Q: The target is a response regulatory domain-containing protein from Pseudomonas: MINKALRIMIADPEHAQRLRLERDLNRQGYYAIAPVPSLSDLLNLVEYGDRGFDLVLMNASLAGTEGFNLDDFCRDHSSVGQVFIYDLPPQQLTIQSAKIDDRLVFSAVQLPEAASIRRLAHKADLSRLSVIS

The starting binder is an antibody Fv, with VH and VL each numbered sequentially: VH: EVQLVQSGAELKKPGESLKISCKASGYTFTNFLIVWVRQMPGEGLEWMGSINTDNSQTRYSLSFEGRVTFSVDKSTTTAYLQWSSLKVSDSAIYYCARASQYGRRSQRLDPWGQGTLVTVSS VL: DIVMTQSPSSLSASVGDRVTITCRASQSIRDYLNWYQQKPGKAPKVLIYAADRLQSGIPSRFSGSGSGSHFTLTISSLQPEDFATYYCQETDSRFTSTFGQGTKVEIK

The predicted pose of the binder on its target:
Amino acid sequence: MINKALRIMIADPEHAQRLRLERDLNRQGYYAIAPVPSLSDLLNLVEYGDRGFDLVLMNASLAGTEGFNLDDFCRDHSSVGQVFIYDLPPQQLTIQSAKIDDRLVFSAVQLPEAASIRRLAHKADLSRLSVIS
Amino acid sequence: EVQLVQSGAELKKPGESLKISCKASGYTFTNFLIVWVRQMPGEGLEWMGSINTDNSQTRYSLSFEGRVTFSVDKSTTTAYLQWSSLKVSDSAIYYCARASQYGRRSQRLDPWGQGTLVTVSS
Amino acid sequence: DIVMTQSPSSLSASVGDRVTITCRASQSIRDYLNWYQQKPGKAPKVLIYAADRLQSGIPSRFSGSGSGSHFTLTISSLQPEDFATYYCQETDSRFTSTFGQGTKVEIK
């Protein structure tokens, strides 16, 4: 069933996209949403916030910022569950880079569809339950 | 090539001012911090502080706060370390180094400039 | 402020020896520790970051281990070019950082 306690971040520089994703999540019963427009805001919330995030939806433009390292991010923030990076240029999906963390999911879709978000939210919820034992 | 190239050696007298430079190339300057490190003759490395190259926000070690000033010029991708009044005890090699501003692990210092020798003697 | 203490202050070893340098922090710094090598007259260079991650281009004879407040740098088989001073650095502090005092490695 829907876990209303799931905490979800939307990291996207485009206001309209953040709003659309938040509305789609709200329609599915997820209300603990933190939309952020920048890496700085993302890092402030995960580094200095009280709780981690179960799911992070991140636009590839933020993930690909020079000087930002996704593997270091995942290692620094074990309280972050699943990270879904979308709007990745198709040629970058085939770039050979050793995936160090299984929490990372990459996609070329410009904006995640409601079904994909639901699937990711369910996967994030299952990961929480297995850790709790 | 990611490089940091520092200005040349300086020979100064006590009480004089000094501004030394660190020119960055080969990367997006505003995406990384610049860190300054002092090494006194025959001694180890001392972390002096950092500057955010995008908004000029500075962090100083307590030992250096109020004693030096960091600044940047984005248009020339150059960082500066400045003294208003040098002391003999400021004689040292000064390094600049690059660190990412997007995480604590990313603050490993890579690359380093070649160092600037500052000699202050009366 | 976090105090970083290295030991030994200096050591001499032969080519081929296994060398271990330790670094202790005055409080837990988790795994936010880097190791640097500085050869005479040169700028330092990073060897290890995040306690145990080998920097690209650094030979595999260098390794790091530890977490919390006790860390080691190991050179599995010392080479002539490894004559240098080695420094640890904590990066756990929010706005500042601290280096250890250094360990000088001399090769006979």

A: Every structure and outcome here reflects how a computational model sees the interface, and none is a laboratory measurement.

Q: What does VH R104->T do?

A: It leaves predicted binding about the same. In CDR-H3, the arginine forms a salt bridge with target E47, and threonine hydrogen-bonds to that glutamate instead. A neutral polar partner seems sufficient, but the substitution is not kept.

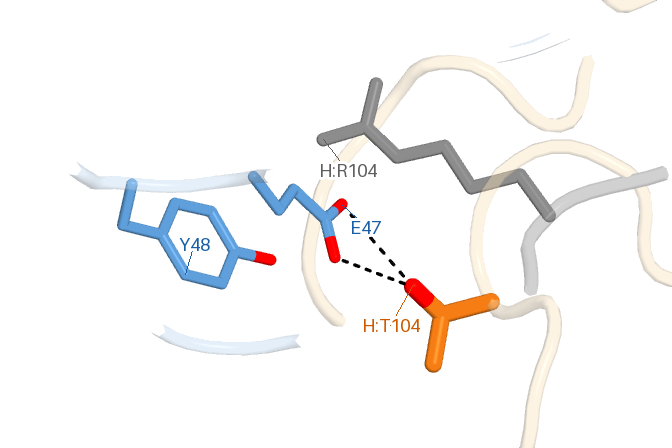
VH R104->T near target E47 and Y48, with the old side chain gray, the new one orange and target residues blue. Here and below, any dashes link polar atoms that lie close in one sampled model; some don't hold up in repeat predictions, and the text doesn't count them.

Q: What about VH F32->H with VL A50->P?

A: No real change in binding is predicted. In CDR-H1, histidine keeps the phenylalanine's packing against target E66 but not G67. In CDR-L2, proline, which has no backbone NH, loses the alanine's backbone hydrogen bond to target R75, and VL R53 stops resting against that residue. The starting design stays.

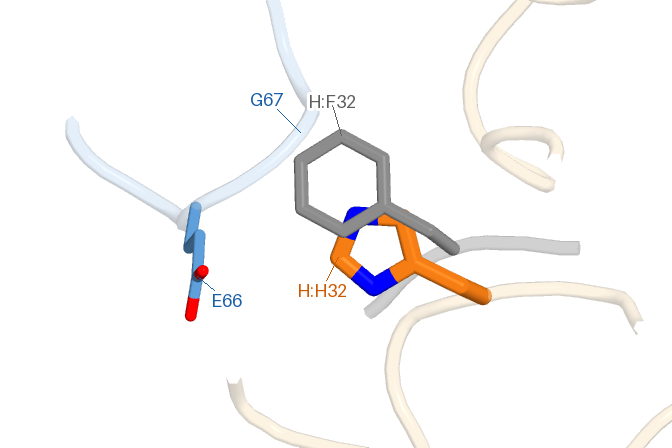
VH F32->H beside target E66 and G67.

Q: And VH F32->T alone?

A: This is predicted to impair binding. Phenylalanine lies against target E66 and G67, whereas the threonine candidate cannot be placed reliably, so its contacts are unknown. Since histidine is tolerated, a flat ring may suit this target loop better than a short, branched side chain.

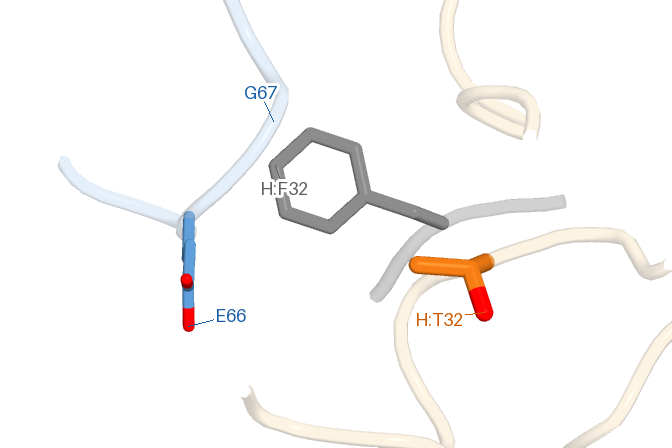
VH F32->T with target E66 and G67.

Q: How does VH N31->W fare?

A: It is predicted to impair binding severely. The CDR-H1 asparagine hydrogen-bonds to the backbone of target E66, and with tryptophan no dependable arrangement of the complex emerges. The large indole may simply not fit here.

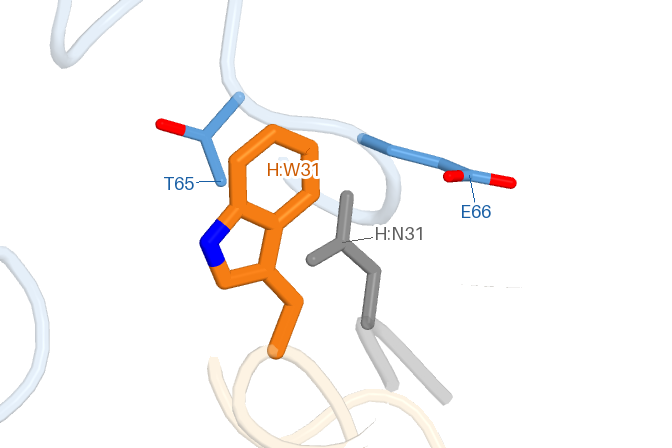
VH N31->W near target T65 and E66.

Q: What happens with VH R105->G and S106->R together?

A: Predicted binding is impaired, and the candidate's position on the target is uncertain. VH R105 normally packs against target R75 and D76, hydrogen-bonds to the R75 backbone and forms a salt bridge with D76, while VH S106 only grazes target D72. Removing that arginine is a plausible cause, but neither substitution is tested alone.

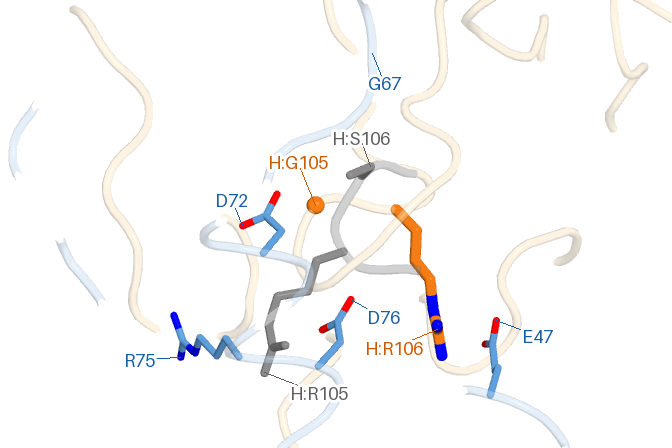
VH R105->G and S106->R laid onto the earlier design's pose, near target D72, R75 and D76.

Q: What about VH G103->T?

A: This substitution is predicted to improve binding, giving a new best design so far. Glycine only brushes target D76, but threonine packs against target F68, D72 and F73, probably filling space beside the aromatic rings.

The binder also shifts. VH R104 gains a backbone hydrogen bond to target D76, VH R105 a salt bridge with target D72, and VL Y32 a hydrogen bond to the target R75 backbone. In exchange, VH N31 and S100 lose their bonds to the target backbone at E66 and G67, and VH Y102 leaves G67.

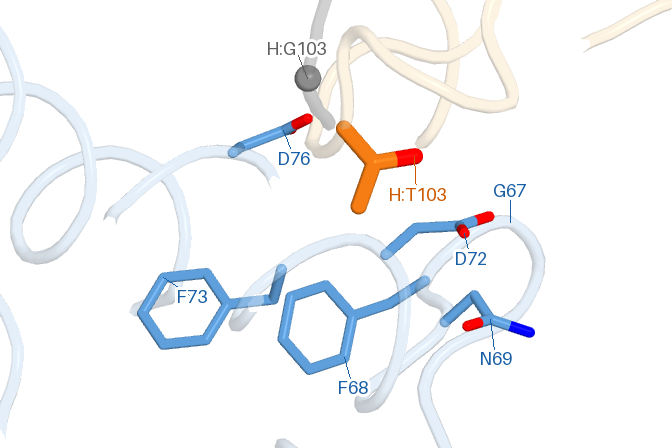
VH G103->T among target F68, D72, F73 and D76.

Q: With that carried forward, what does VH F32->Y do?

A: Modelled binding holds steady, so phenylalanine stays. Both rings lie against target E66 and G67, which supports the idea that this position wants an aromatic side chain.

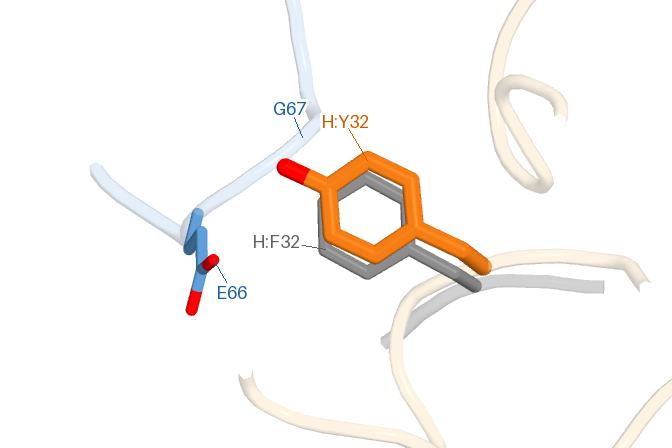
VH F32->Y next to target E66 and G67.

Q: And VH Y27->V with VL F95->D?

A: The pair makes little difference to predicted binding and is set aside. In CDR-H1, valine loses the tyrosine's faint contact with target E66. In CDR-L3, aspartate replaces packing against target Y48 with a hydrogen bond. Elsewhere, VH T28 loses a hydrogen bond to target E66 and VH F32 leaves that loop, while VH Y102 regains target G67.

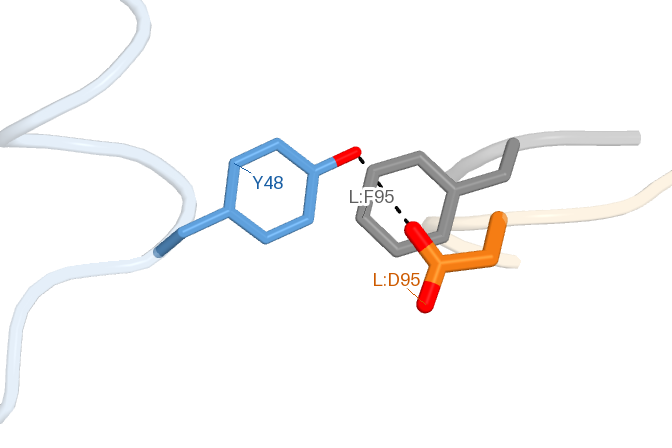
VL F95->D beside target Y48.

Q: What if VH N31->Q accompanies VH F32->Y?

A: Binding is expected to stay similar, and neither is kept. Glutamine packs against target T65 and E66, which asparagine now only skims, and tyrosine adds a hydrogen bond to E66. VH R59 and R104 gain contacts with target Y48 and D76 respectively, while VL R53 loses a salt bridge with target D72. Added contacts need not make a better design.

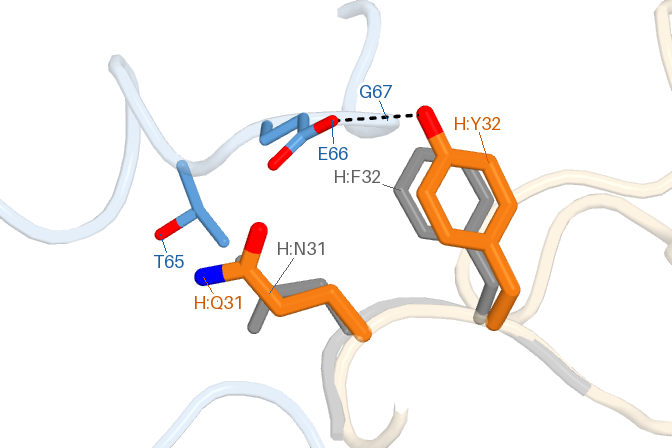
VH N31->Q and F32->Y with target T65, E66 and G67.

Q: How about VH Q57->N with VH Y102->F?

A: The prediction is essentially unchanged, as is the best design so far. In CDR-H2, the shorter asparagine loses a marginal contact with target N44. Phenylalanine covers target L39, L43, T65 and F68 just as tyrosine does, suggesting that this largely hydrophobic patch has little need for the hydroxyl.

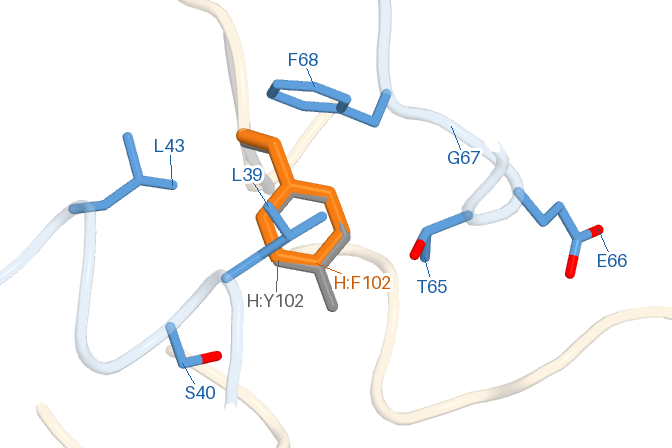
VH Y102->F among target L39, L43, T65 and F68.

Q: What does VH R104->T do now that VH T103 is present?

A: It is again neutral for predicted binding and is not adopted. The backbone hydrogen bond to target D76 gives way to packing and a hydrogen bond with target E47. VH T103 loses its packing, while VH N31, S100 and Y102 recover their original contacts with target E66 and G67. The two sets of contacts appear to offset each other.

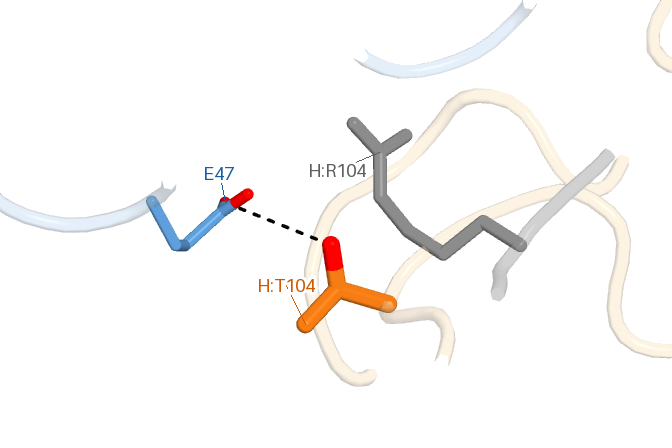
VH R104->T near target E47, with the old binder laid onto the new pose.

Q: And VH R104->G?

A: Glycine is predicted to impair binding. It loses the backbone hydrogen bond to target D76 and scarcely reaches D76 or E47. VH T103 lets go of target F73 and VH R105 of target D72, although VH N31 regains its bond to target E66. Unlike threonine, glycine offers no substitute contact, and its flexibility may loosen the loop.

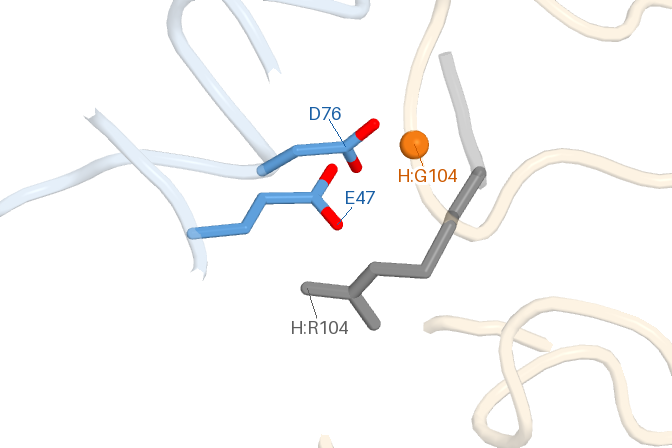
VH R104->G with target E47 and D76.

Q: What comes of VH D54->Y?

A: Predicted binding improves, and this candidate becomes the best design so far. The CDR-H2 aspartate has no consistent contact, whereas the larger tyrosine packs against target S38. VH N52 gains a hydrogen bond to target S40, VH R59 packing against target Y48, and VH R104 a bond to the target D76 backbone, though VL R53 loses its salt bridge with target D72. Drawing CDR-H2 into the interface may explain the gain.

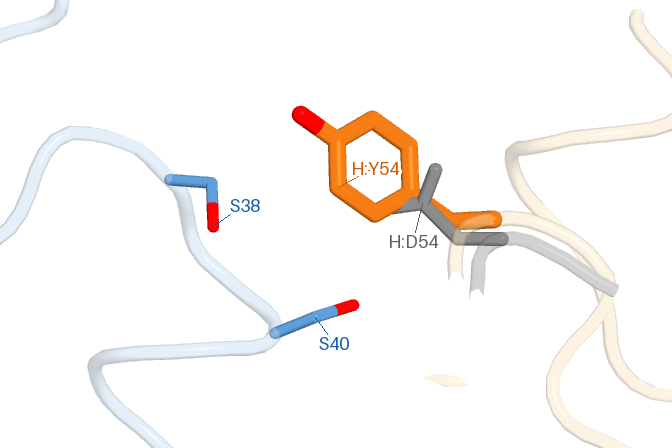
VH D54->Y near target S38 and S40.

Q: On that design, what about VH R104->Y?

A: It is predicted to impair binding. Arginine's packing and hydrogen bonds at target D76 are replaced by packing against target E47, and the binder moves. The original contacts with target E66 and G67 return, but VH N52, Y54 and R59 lose target S40, S38 and Y48. The ring seems to favor a placement that sacrifices the CDR-H2 gains.

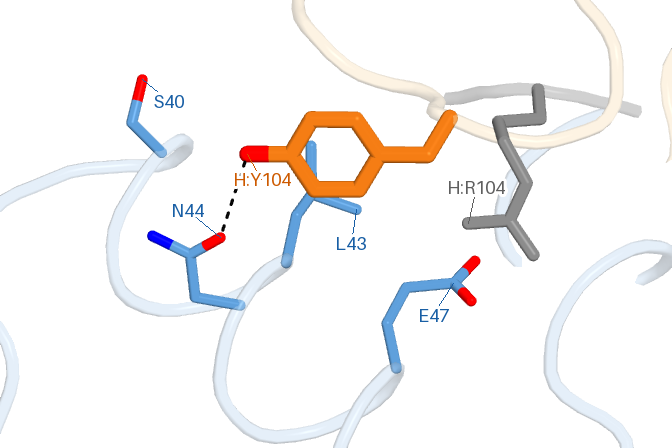
VH R104->Y near target L43, N44 and E47, with the old binder laid onto the new pose.

Q: What do VH A99->G and VL D92->Y do?

A: Together they are predicted to improve binding, and both are carried forward. Neither position, in CDR-H3 and CDR-L3 respectively, holds a lasting target contact before or after, and VL Y32 even loses packing against target D76. The contacts do not explain the result, and neither substitution can be credited alone.

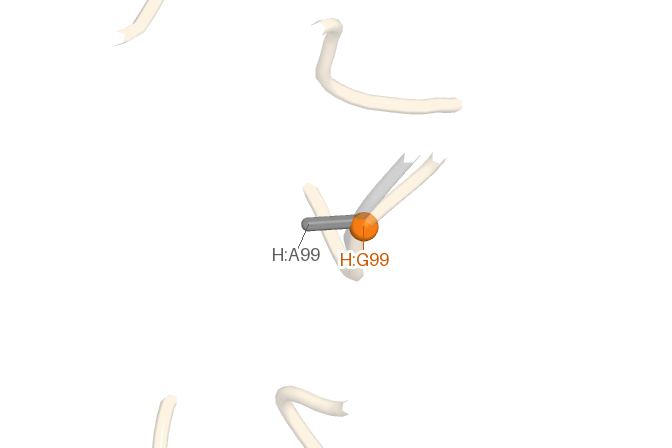
VH A99->G, with no target residue close enough to be drawn.

Q: How does VH Y102->G with VH R104->H turn out?

A: This pair is predicted to impair binding greatly. Tyrosine's packing against target L39 and F68 and arginine's hold on target D76 give way to glancing contacts. VH T103 moves from target F68 and D72 to D76, and VH S106 loses its hydrogen bond to target D72, while VH Q101 gains one to target S40. Uncovering the hydrophobic patch probably hurts, but either substitution could contribute.

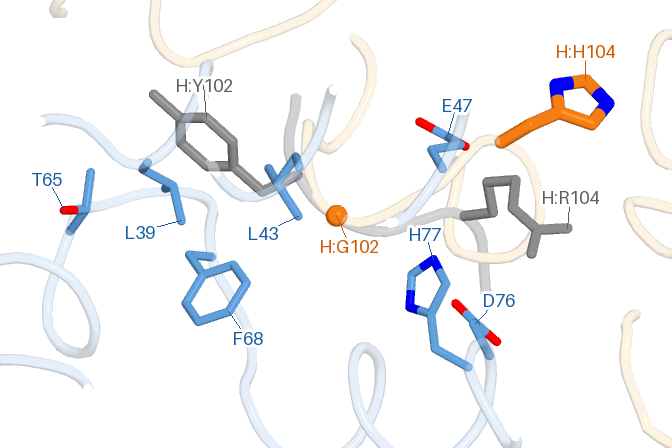
VH Y102->G and R104->H among target L39, L43, E47, F68 and D76.

Q: And VH Y54->H?

A: Predicted binding is comparable, so tyrosine remains. Histidine trades packing against target S38 for a hydrogen bond to target S40, suggesting that either ring can engage these serines.

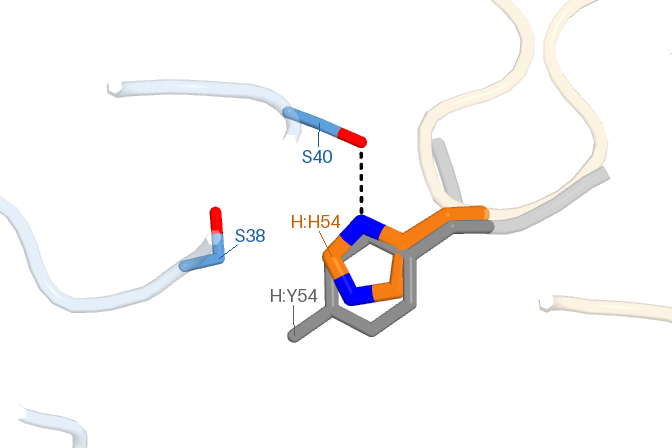
VH Y54->H beside target S38 and S40.

Q: Which design is best overall?

A: The one carrying VH D54->Y, A99->G and G103->T with VL D92->Y. It is predicted to bind far better than the start, although confidence in its modelled interface is moderate. Its sequence is: VH: EVQLVQSGAELKKPGESLKISCKASGYTFTNFLIVWVRQMPGEGLEWMGSINTYNSQTRYSLSFEGRVTFSVDKSTTTAYLQWSSLKVSDSAIYYCARGSQYTRRSQRLDPWGQGTLVTVSS VL: DIVMTQSPSSLSASVGDRVTITCRASQSIRDYLNWYQQKPGKAPKVLIYAADRLQSGIPSRFSGSGSGSHFTLTISSLQPEDFATYYCQETYSRFTSTFGQGTKVEIK

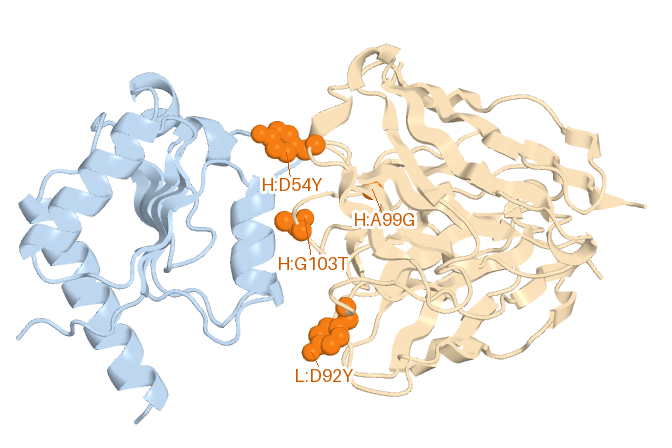
The whole final complex, with the target pale blue, the binder pale orange and side chains that differ from the start as orange spheres.

Q: What does this target want from a binder?

A: The predictions favor an interface centered on CDR-H3: an aromatic ring at VH 102 against target L39 and F68, threonine at VH 103 against target F68, D72 and F73, and arginines at VH 104 and 105 along the target's acidic D72 and D76. Threonine is tolerated at VH 104 in the earlier designs.

Around that center, they favor a ring at VH 32 for target E66 and G67, an amide at VH 31, and tyrosine or histidine at VH 54 near target S38 and S40. VH R59, VL R94 and VL F95 meet target E47 and Y48, and VH G99 with VL Y92 helps as a pair.

They argue against tryptophan at VH 31, threonine at VH 32, glycine or tyrosine at VH 104, and the paired substitutions that cut VH Y102 or R105 down to glycine.